The target is HU, a small bacterial protein that binds and bends DNA, here from Chloroflexota.

Target sequence: MTTVSSEKHHSVIGKDELIHQTAARAGLSLKETGKVIDAFTEVVREELARGHEVRLMGFGTWSLRTVAPRKVKSIRGGQQITIPARKRVGFSVGAVLAQAARGQQGRAHGESERQGERRHH

The site combines a helical surface, including Val36, Ala39, Phe40 and Val43, with strand residues Val54, Leu56 and Phe59. Charged side chains such as Glu32, Lys35, Glu46 and Glu47 lie alongside these hydrophobic ones.

The binder is a 66-residue miniprotein with three helices.

Starting sequence: MDDDDRGELVRIFKKLAKVMREHIKRTGLDTPELRAAADALENADESNARELVIPSLVFIFIVFLS

Here is the predicted structure of the unmutated complex.
């Protein structure tokens, strides 16, 4: 794929580029870094399957969320059917990532907080 | 994770512990959390390698990516 209409769209960092940048900062070889990152993805998957959270302090937390069961009407016969409870993976952003994201947004939090407090009092 | 991966991870974790300690000395950022992570990685063996995967990345992501 050679779409180059925007360099920012091609700045998506894949696993290989992540390994390269991480190795450079950690002072590890590419092979060593790849092994750690592979082990990381395996452990995260396994721990989530066990119902555990995975927390990288300051970075964020992966966890399971239970989506409540829902009743919807069937299109075919008007019968009500139940979509059972299901699980999904969520990621809760830690402080380091939150600060990086704030640098890109003149944040509505500040504006909302001003207006909200006057309206909610 | 198989036995070959475990042994290789143990060697990497011990190397990372040395890297962490050098980083702490260079920066002066000597926190209980970083020291505990370095100690845990230095004492890695195949019986605890899996449990040390997350601590190893805490150091990499928090200290070096921030």
């Amino acid at each position: 794929m050679t779409t180059v209409s925007s360099e920012k769209h091609h700045s998506v960092i894949g696993k290989d580029e992540l390994i390269h940048q991480t190795a450079a900062r950690a002072g590890l070889s590419l092979k060593e870094t790849g092994k750690v990152i592979d082990a990381f993805t395996e452990v995260v998957r396994e721990e989530l399957a066990r119902g555990h959270e995975v927390r990288l302090m300051g970075f964020g937390t992966w966890s399971l969320r239970t989506v409540a069961p829902r009743k919807v009407k069937s299109i075919r016969g008007g019968q009500q059917i139940t979509i059972p409870a299901r699980k999904r993976v969520g990621f809760s952003v830690g402080a380091v990532l939150a600060q990086a994201a704030r640098g890109q947004q003149g944040r509505a939090h500040g504006e909302s907080e001003r207006q909200g407090e006057r309206r909610h009092h | 994770m198989d036995d070959d991966d475990r042994g290789e991870l143990v060697r990497i974790f011990k190397k990372l512990a040395k890297v962490m300690r050098e980083h702490i000395k260079r920066t002066g950022l000597d926190t209980p959390e970083l020291r505990a992570a370095a100690d845990a990685l230095e004492n890695a063996d195949e019986s605890n390698a899996r449990e040390l995967v997350i601590p190893s990345l805490v150091f990499i992501f928090i200290v070096f990516l921030s």

All structures and outcomes here are model predictions, and experiments might show something different. Edits always refer to the binder, and each design is compared with the template, the best design so far.

## Design 1

What happens when Leu9Phe/Ile12Val enlarges one side chain in helix 1 and trims another?

Result: The modelled interaction gets weaker, and no reliable pose emerges. In the template, Leu9 rests on the target's Lys35, Val36 and Ala39, and Ile12 on its Glu32 and Lys35. A ring may crowd the first spot, or valine may underfill the second.

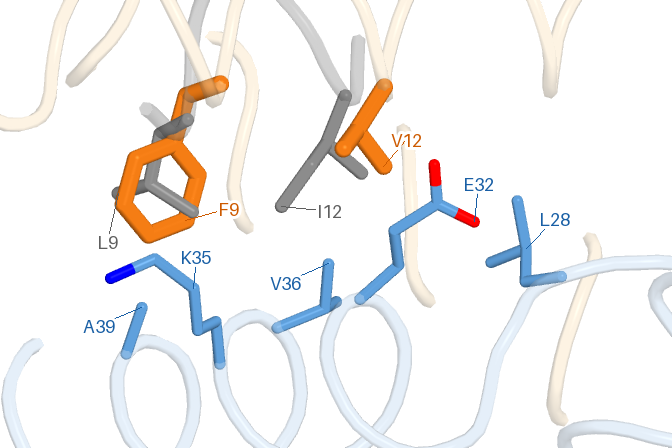
Leu9Phe/Ile12Val near target Leu28, Glu32, Lys35, Val36 and Ala39, with old side chains gray, new ones orange and target residues blue. These views use one predicted model apiece and draw its polar contacts as dashes; the text follows the consensus of the predictions, so the two can differ.

## Design 2

How does the binder respond to Phe13Tyr/Phe61Ala/Phe64Leu, which alters three aromatic residues?

Result: The edits are predicted to be very harmful, leaving the binder's placement uncertain. Phe61 normally lies against the target's Leu56 and Phe59, and Phe64 meets its Arg25 through packing and a backbone hydrogen bond. Phe13 only grazes target Val36, so the loss of the two helix 3 rings is the likelier cause.

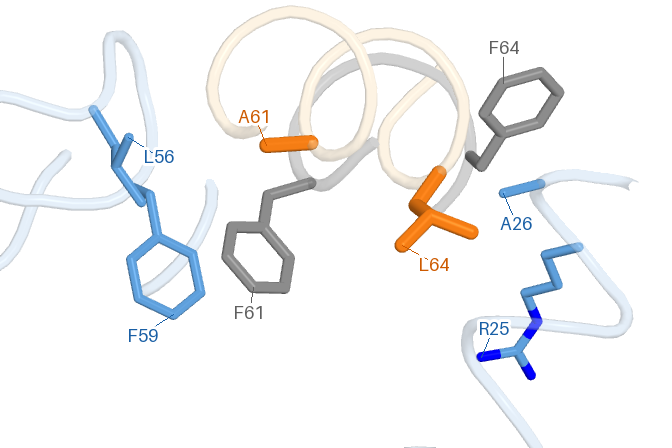
Phe64Leu and Phe61Ala with target Arg25, Ala26, Leu56 and Phe59.

## Design 3

What does Val53Thr/Leu57Ala/Phe59Met do in helix 3?

Result: Predicted binding weakens, with no dependable pose. The template's Val53 sits on target Ala39, Phe40 and Val43, and its Leu57 on Val36 and Phe40; the binder's own Phe59 makes no lasting contact. Threonine brings a hydroxyl to a greasy patch, a plausible cost, though the three edits cannot be separated.

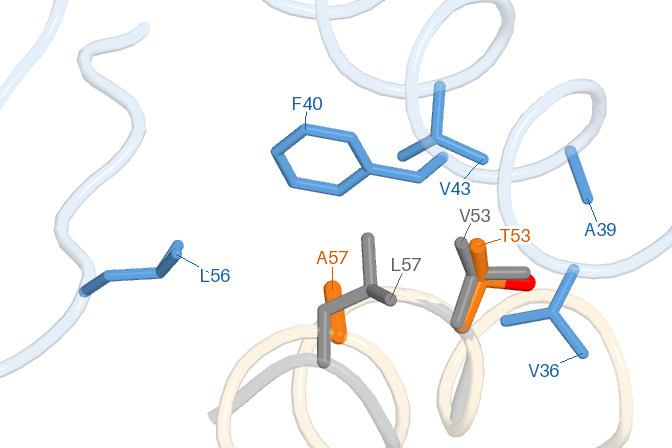
Val53Thr and Leu57Ala beside target Val36, Ala39, Phe40 and Val43.

## Design 4

Lys15Arg/Ala49Val keeps a positive charge and enlarges a small side chain. Does it matter?

Result: It does, and the modelled interaction is weaker. Arg15 keeps the salt bridge to target Glu32 and adds a hydrogen bond to the backbone of Gly27, but loses the lysine's packing on Leu28 and Glu32. That packing may be worth more than the new bond. Position 49 has no steady target contact either way, although valine could affect the helix itself.

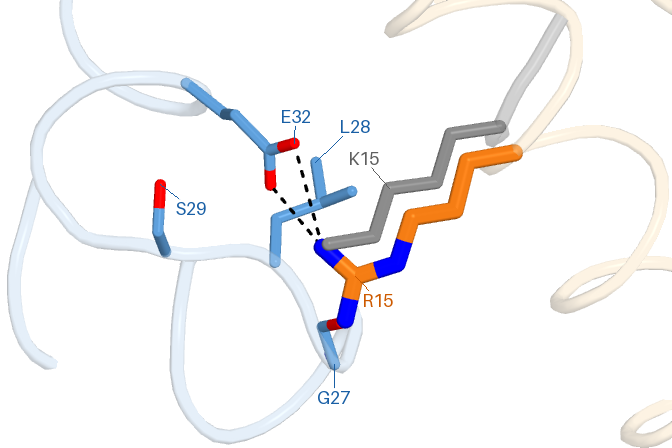
Lys15Arg with target Gly27, Leu28 and Glu32.

## Design 5

What follows when Asp5Tyr/Arg50Phe exchanges two charges for rings?

Result: The modelled interaction gets much weaker, and the complex cannot be placed reliably. Asp5 forms a salt bridge with target Lys35. The binder's Arg50 lies on target Val43 and pairs with Glu46 and Glu47, despite the like charge of the target's own Arg50 nearby. Neutral rings can replace none of these salt bridges, which probably explains the loss.

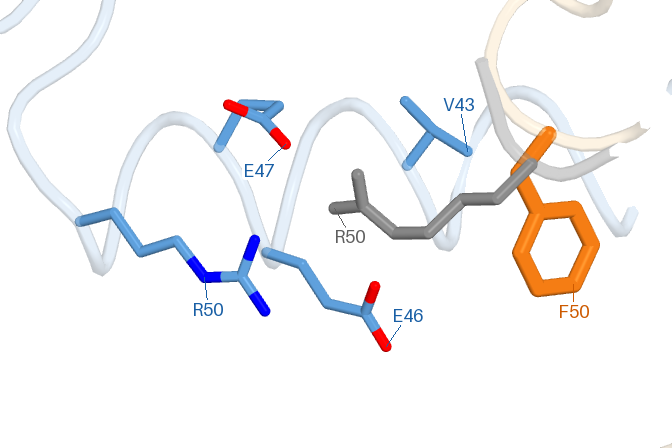
Arg50Phe facing target Val43, Glu46, Glu47 and Arg50.

## Design 6

How does Glu8Asp/Val53Asn/Ile54Phe fare, with changes in helices 1 and 3?

Result: The prediction is strongly harmful, with no trustworthy pose. Glu8 packs and pairs with target Lys35, which a shorter aspartate may struggle to reach. Asparagine puts an amide on the hydrophobic patch under Val53, and phenylalanine adds bulk where Ile54 fits against target Phe40 and Val54. Any of these could contribute.

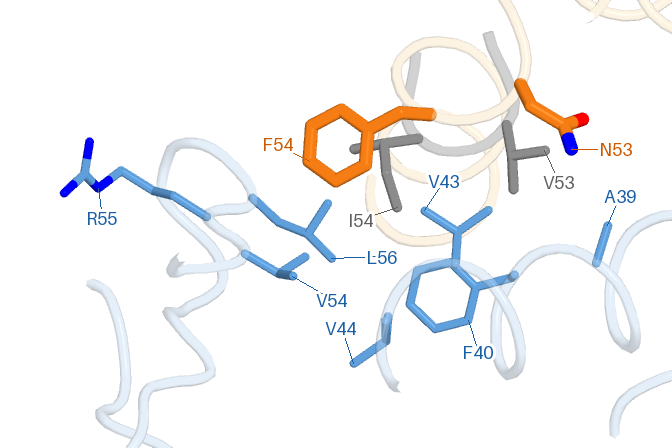
Ile54Phe and Val53Asn among target Ala39, Phe40, Val43 and Val54.

## Design 7

What is the effect of adding a hydroxyl and removing a charge with Phe13Tyr/Arg50Asn?

Result: Computed binding falls sharply, and the pose is unresolved. Asparagine is polar, but too short and neutral to reproduce arginine's salt bridges with target Glu46 and Glu47. Phe13 has little contact with the target, yet tyrosine there also appears in design 2 and may share the blame.

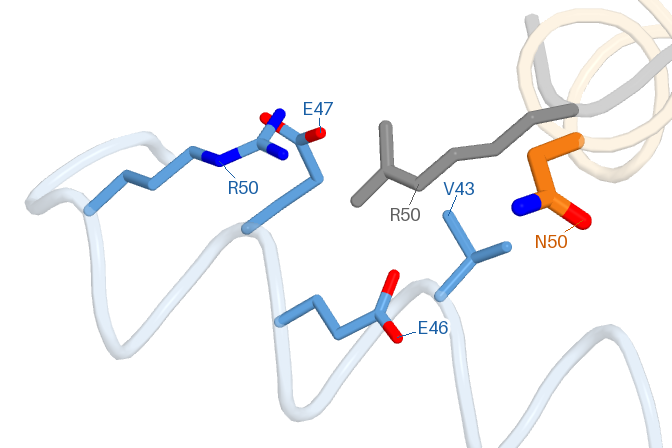
Arg50Asn near target Val43, Glu46, Glu47 and Arg50.

## Design 8

Where does Val53Thr/Leu65Ala, a pair of edits in helix 3, take the binder?

Result: It leads to a far weaker modelled interaction, without a clear pose. Threonine matches valine's shape, so any cost against target Ala39, Phe40 and Val43 probably comes from its polarity. Leu65 merely brushes target Arg25, and the contacts do not explain why this drop exceeds that of design 3.

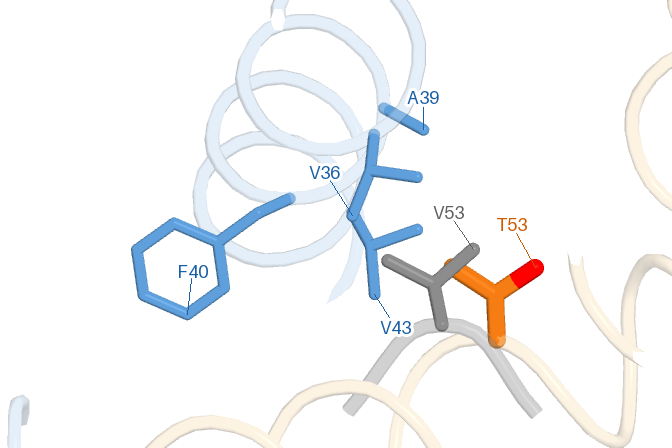
Val53Thr against target Val36, Ala39, Phe40 and Val43.

## Design 9

Lys15Phe/Leu65Arg removes a positive charge from helix 1 and adds one to helix 3. What comes of it?

Result: The pair is predicted to do severe harm, and no arrangement is convincing. Phenylalanine cannot keep the salt bridge from Lys15 to target Glu32. Arg65 may also be repelled by target Arg25, which the leucine lightly touches.

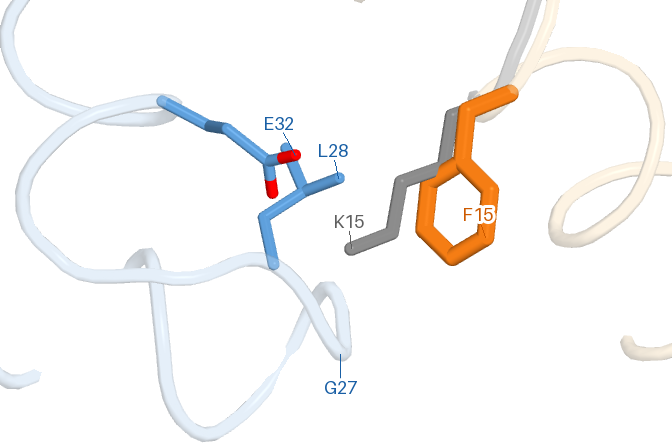
Lys15Phe laid onto the template's pose, with target Gly27, Leu28 and Glu32.

## Design 10

What about Glu8Arg/Leu65Phe, a charge reversal paired with a larger hydrophobic residue?

Result: Modelled binding is much weaker, and the binder's position is in doubt. Glu8 attracts target Lys35, whereas arginine would be expected to repel it. The template's slight contact between Leu65 and target Arg25 says little about what the ring does.

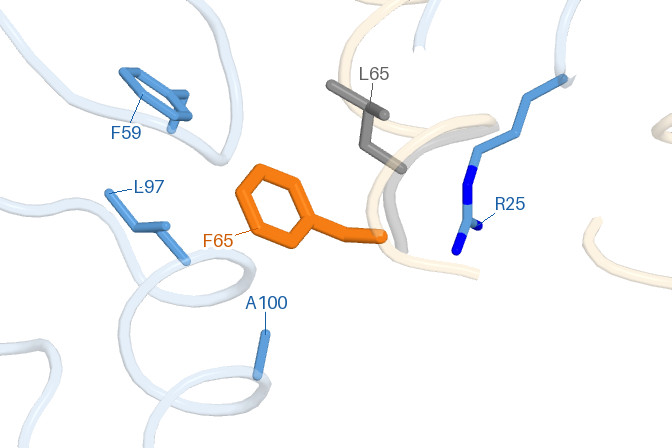
Leu65Phe with target Arg25, Phe59, Leu97 and Ala100.

## Design 11

How do two hydrophobic replacements, Lys15Phe/Val53Met, work out?

Result: They are predicted to be very harmful and give no settled pose. Position 15 again loses the charge that pairs with target Glu32. Methionine keeps position 53 nonpolar, but may be too long for the space valine occupies over target Ala39, Phe40 and Val43.

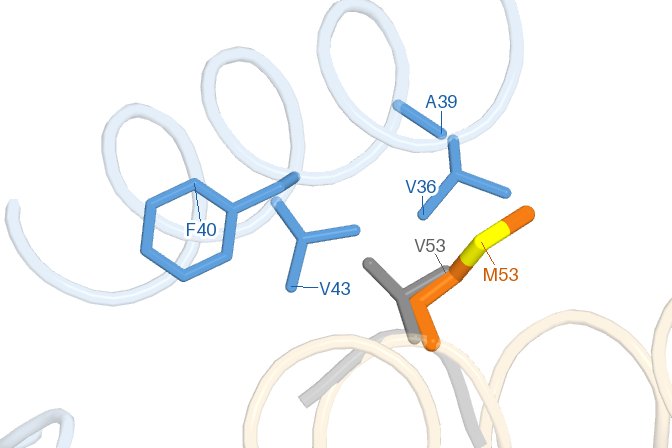
Val53Met over target Val36, Ala39, Phe40 and Val43.

## Design 12

What happens when Leu57Ala/Val63Ala shrinks two side chains in helix 3?

Result: The modelled interaction gets stronger, and this design becomes the template. Ala57 still touches target Phe40 but gives up Val36, while position 63 stays without steady contact. Elsewhere, binder Phe61 gains Phe40 and Leu65 gains target Phe59, although Phe64 loses its backbone hydrogen bond to Arg25.

Less bulk may let the helix settle differently against the target, and alanine also favors helix formation. Since Leu57Ala appears in design 3 too, the loss there probably reflects its companions.

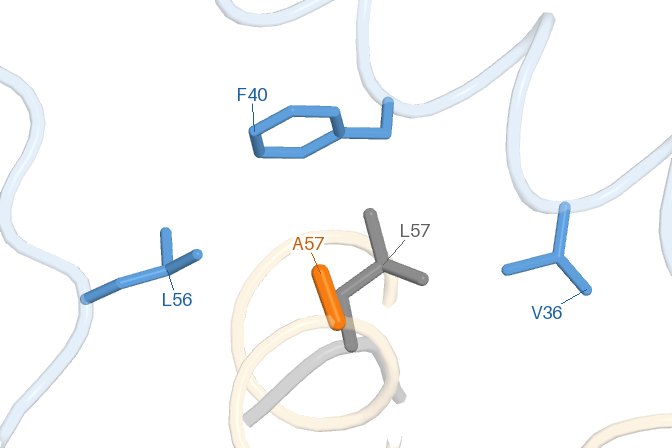
Leu57Ala beside target Val36, Phe40 and Leu56.

## Design 13

How does the new template take Lys15Tyr/Arg50Asn?

Result: Predicted binding drops steeply, with no credible pose. Binder Lys15 pairs with target Glu32, and binder Arg50 with Glu46 and Glu47. Neutral residues at both positions remove these attractions together, a likely reason for so large a loss.

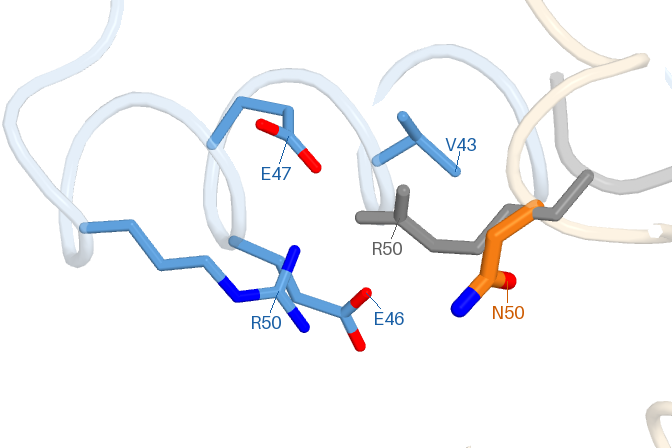
Arg50Asn opposite target Val43, Glu46, Glu47 and Arg50.

## Design 14

And if the same tyrosine has a different partner, in Lys15Tyr/Ile60Leu?

Result: The combination is predicted to be harmful. Tyr15 keeps the packing on target Leu28 but loses the salt bridge to Glu32. Leu60 retains target Val36 and also reaches Thr22, while binder Phe64 trades packing on Arg25 for Leu18. The lost salt bridge may outweigh the added packing.

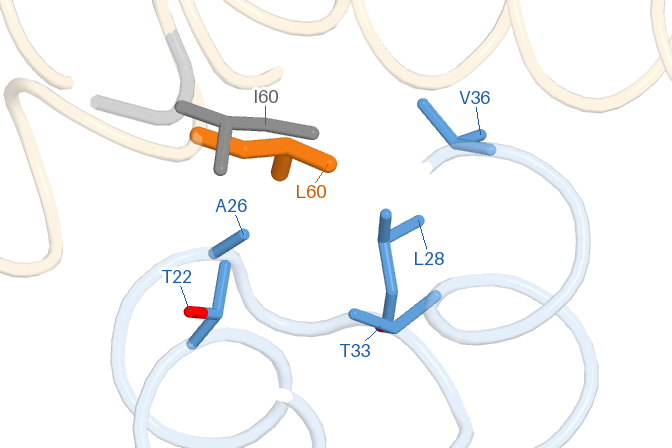
Ile60Leu with target Thr22, Ala26, Leu28 and Val36.

## Design 15

What does Ala57Arg/Phe64Leu bring, with one side chain growing and one shrinking?

Result: The modelled interaction becomes far weaker, and no pose can be trusted. Arginine puts a long, charged chain where Ala57 fits against target Phe40. Leucine replaces the ring of Phe64, which in this template covers target Thr22, Arg25 and Ala26. Both changes are plausible causes.

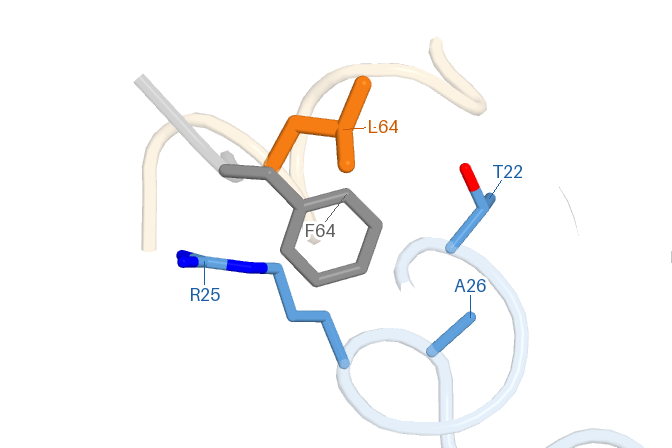
Phe64Leu next to target Thr22, Arg25 and Ala26.

## Design 16

What comes of turning two valines into arginines with Val19Arg/Val58Arg?

Result: The edits are predicted to be helpful, and both enter the template. Val19 scarcely reaches target Ala26, whereas Arg19 packs on Gly27. Arg58 keeps the valine's contact with target Leu56 and extends to Met57, on which binder Glu33 stops packing. Arginine's long chain may suit these positions because it can reach the neighboring target loops, though neither edit is tested alone.

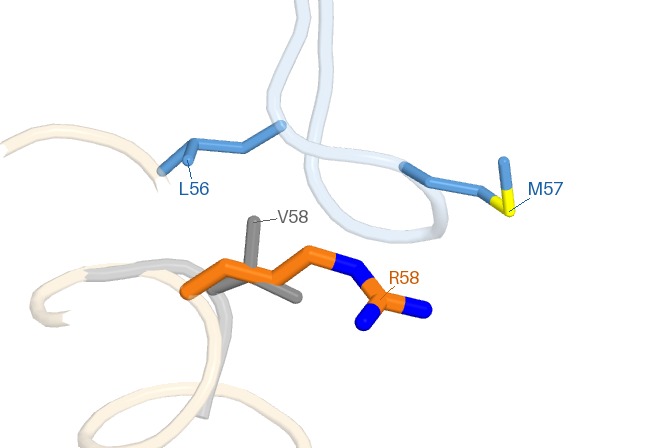
Val58Arg with target Leu56 and Met57.

## Design 17

Glu8Arg/Glu33Asp/Arg50Leu changes one residue in each helix. How does it do?

Result: Computed binding is much weaker, and the pose is uncertain. Arg8 brings a positive charge to where Glu8 rests on target Lys35. Leu50 might still cover target Val43, but cannot pair with Glu46 or Glu47. Glu33 hardly touches target Met57 in this template, so the charge changes are the stronger suspects.

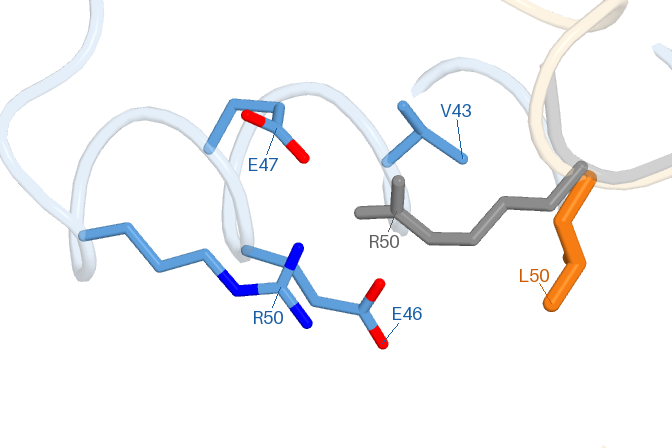
Arg50Leu laid onto the template's pose, near target Val43, Glu46, Glu47 and Arg50.

## Design 18

What happens when Glu8Trp/Ile12Leu/Lys15Ile makes helix 1 more hydrophobic?

Result: A large loss in binding is predicted, with no well-defined complex. Tryptophan replaces the acid beside target Lys35, and isoleucine removes the charge that pairs with Glu32. Leucine also reshapes the side chain lying on target Leu28, Glu32 and Val36. This stretch of the target seems to need matching charges as well as packing.

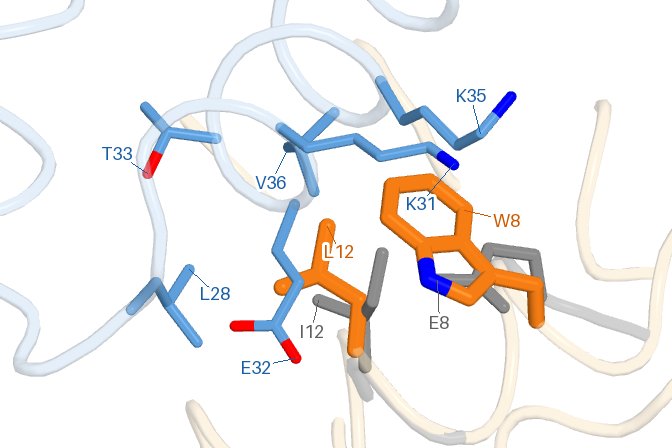
Glu8Trp and Ile12Leu laid onto the template's pose, with target Leu28, Glu32, Lys35 and Val36.

## Design 19

What is the effect of Leu34Asn/Ser56Ala/Ile60Leu, in helices 2 and 3?

Result: The modelled interaction strengthens, and all three edits are kept. Their own contacts hardly change: position 34 has no steady partner, position 56 grazes target Val36, and position 60 packs on Thr22 and Val36. The gains lie elsewhere, with binder Leu9 on target Lys35, Glu33 on Met57 and Ile54 on Leu56.

A subtle reseating of the helices is possible, but the contacts do not show which edit is responsible. Leu60 is evidently tolerated, which points further toward Tyr15 as the problem in design 14.

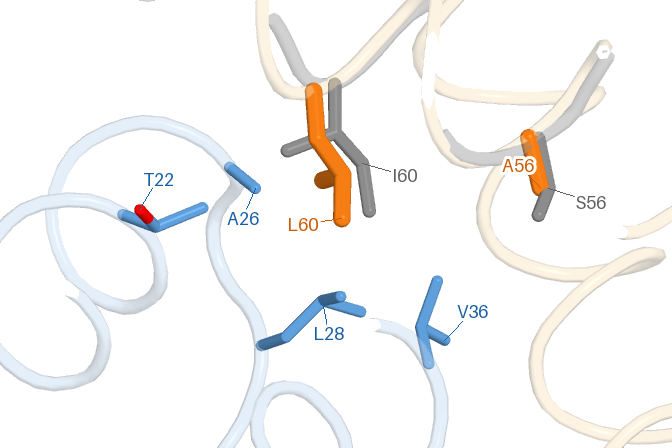
Ile60Leu and Ser56Ala near target Thr22, Ala26, Leu28 and Val36.

## The best design

Design 19 is the best overall, carrying Val19Arg/Leu34Asn/Ser56Ala/Leu57Ala/Val58Arg/Ile60Leu/Val63Ala. Its predicted binding is far stronger than the starting design's, and its interface is modelled with confidence.

Final sequence: MDDDDRGELVRIFKKLAKRMREHIKRTGLDTPENRAAADALENADESNARELVIPAARFLFIAFLS

In this complex, binder Arg19 and Arg58 hydrogen-bond to the backbones of target Ala26 and Met57, respectively. Binder Arg11 joins Lys15 in pairing with Glu32, and Phe64 again has its backbone hydrogen bond to Arg25.

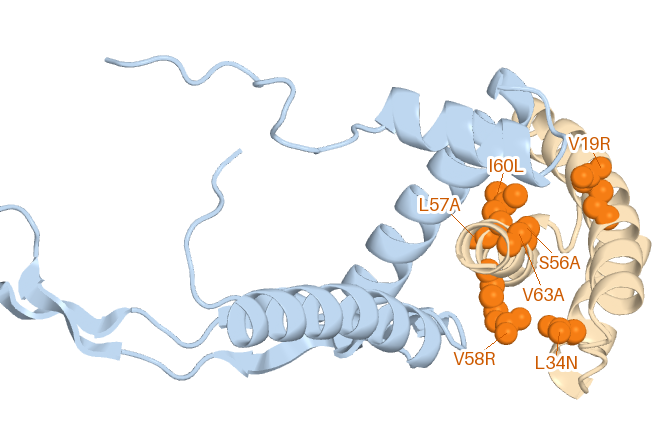
The whole final complex, with the target pale blue, the binder pale orange and side chains that differ from the start as orange spheres.

## What this target wants

The predictions favor a closely fitted hydrophobic face on helix 3. Binder Val53, Ile54, a small Ala57 and the ring of Phe61 gather around target Phe40, with Phe61 also covering Leu56 and Phe59. Binder Leu60 lies on target Thr22 and Val36, and Phe64 on Arg25. In helix 1, the aliphatic Leu9 and Ile12 pack along the target helix bearing Glu32 and Lys35.

Around this core, the predictions favor complementary charges: binder Asp5 and Glu8 opposite target Lys35, Lys15 opposite Glu32, and Arg50 opposite Glu46 and Glu47. Arginines at binder positions 19 and 58 offer reach to the target's loops.

The models disfavor designs that neutralize or reverse those charge pairs, put a polar or longer residue at 53 or arginine at 57, or remove the rings at 61 and 64. Because every design combines edits, these preferences are inferences, best supported at positions 8, 15, 50 and 53, where several different replacements all accompany weaker predicted binding.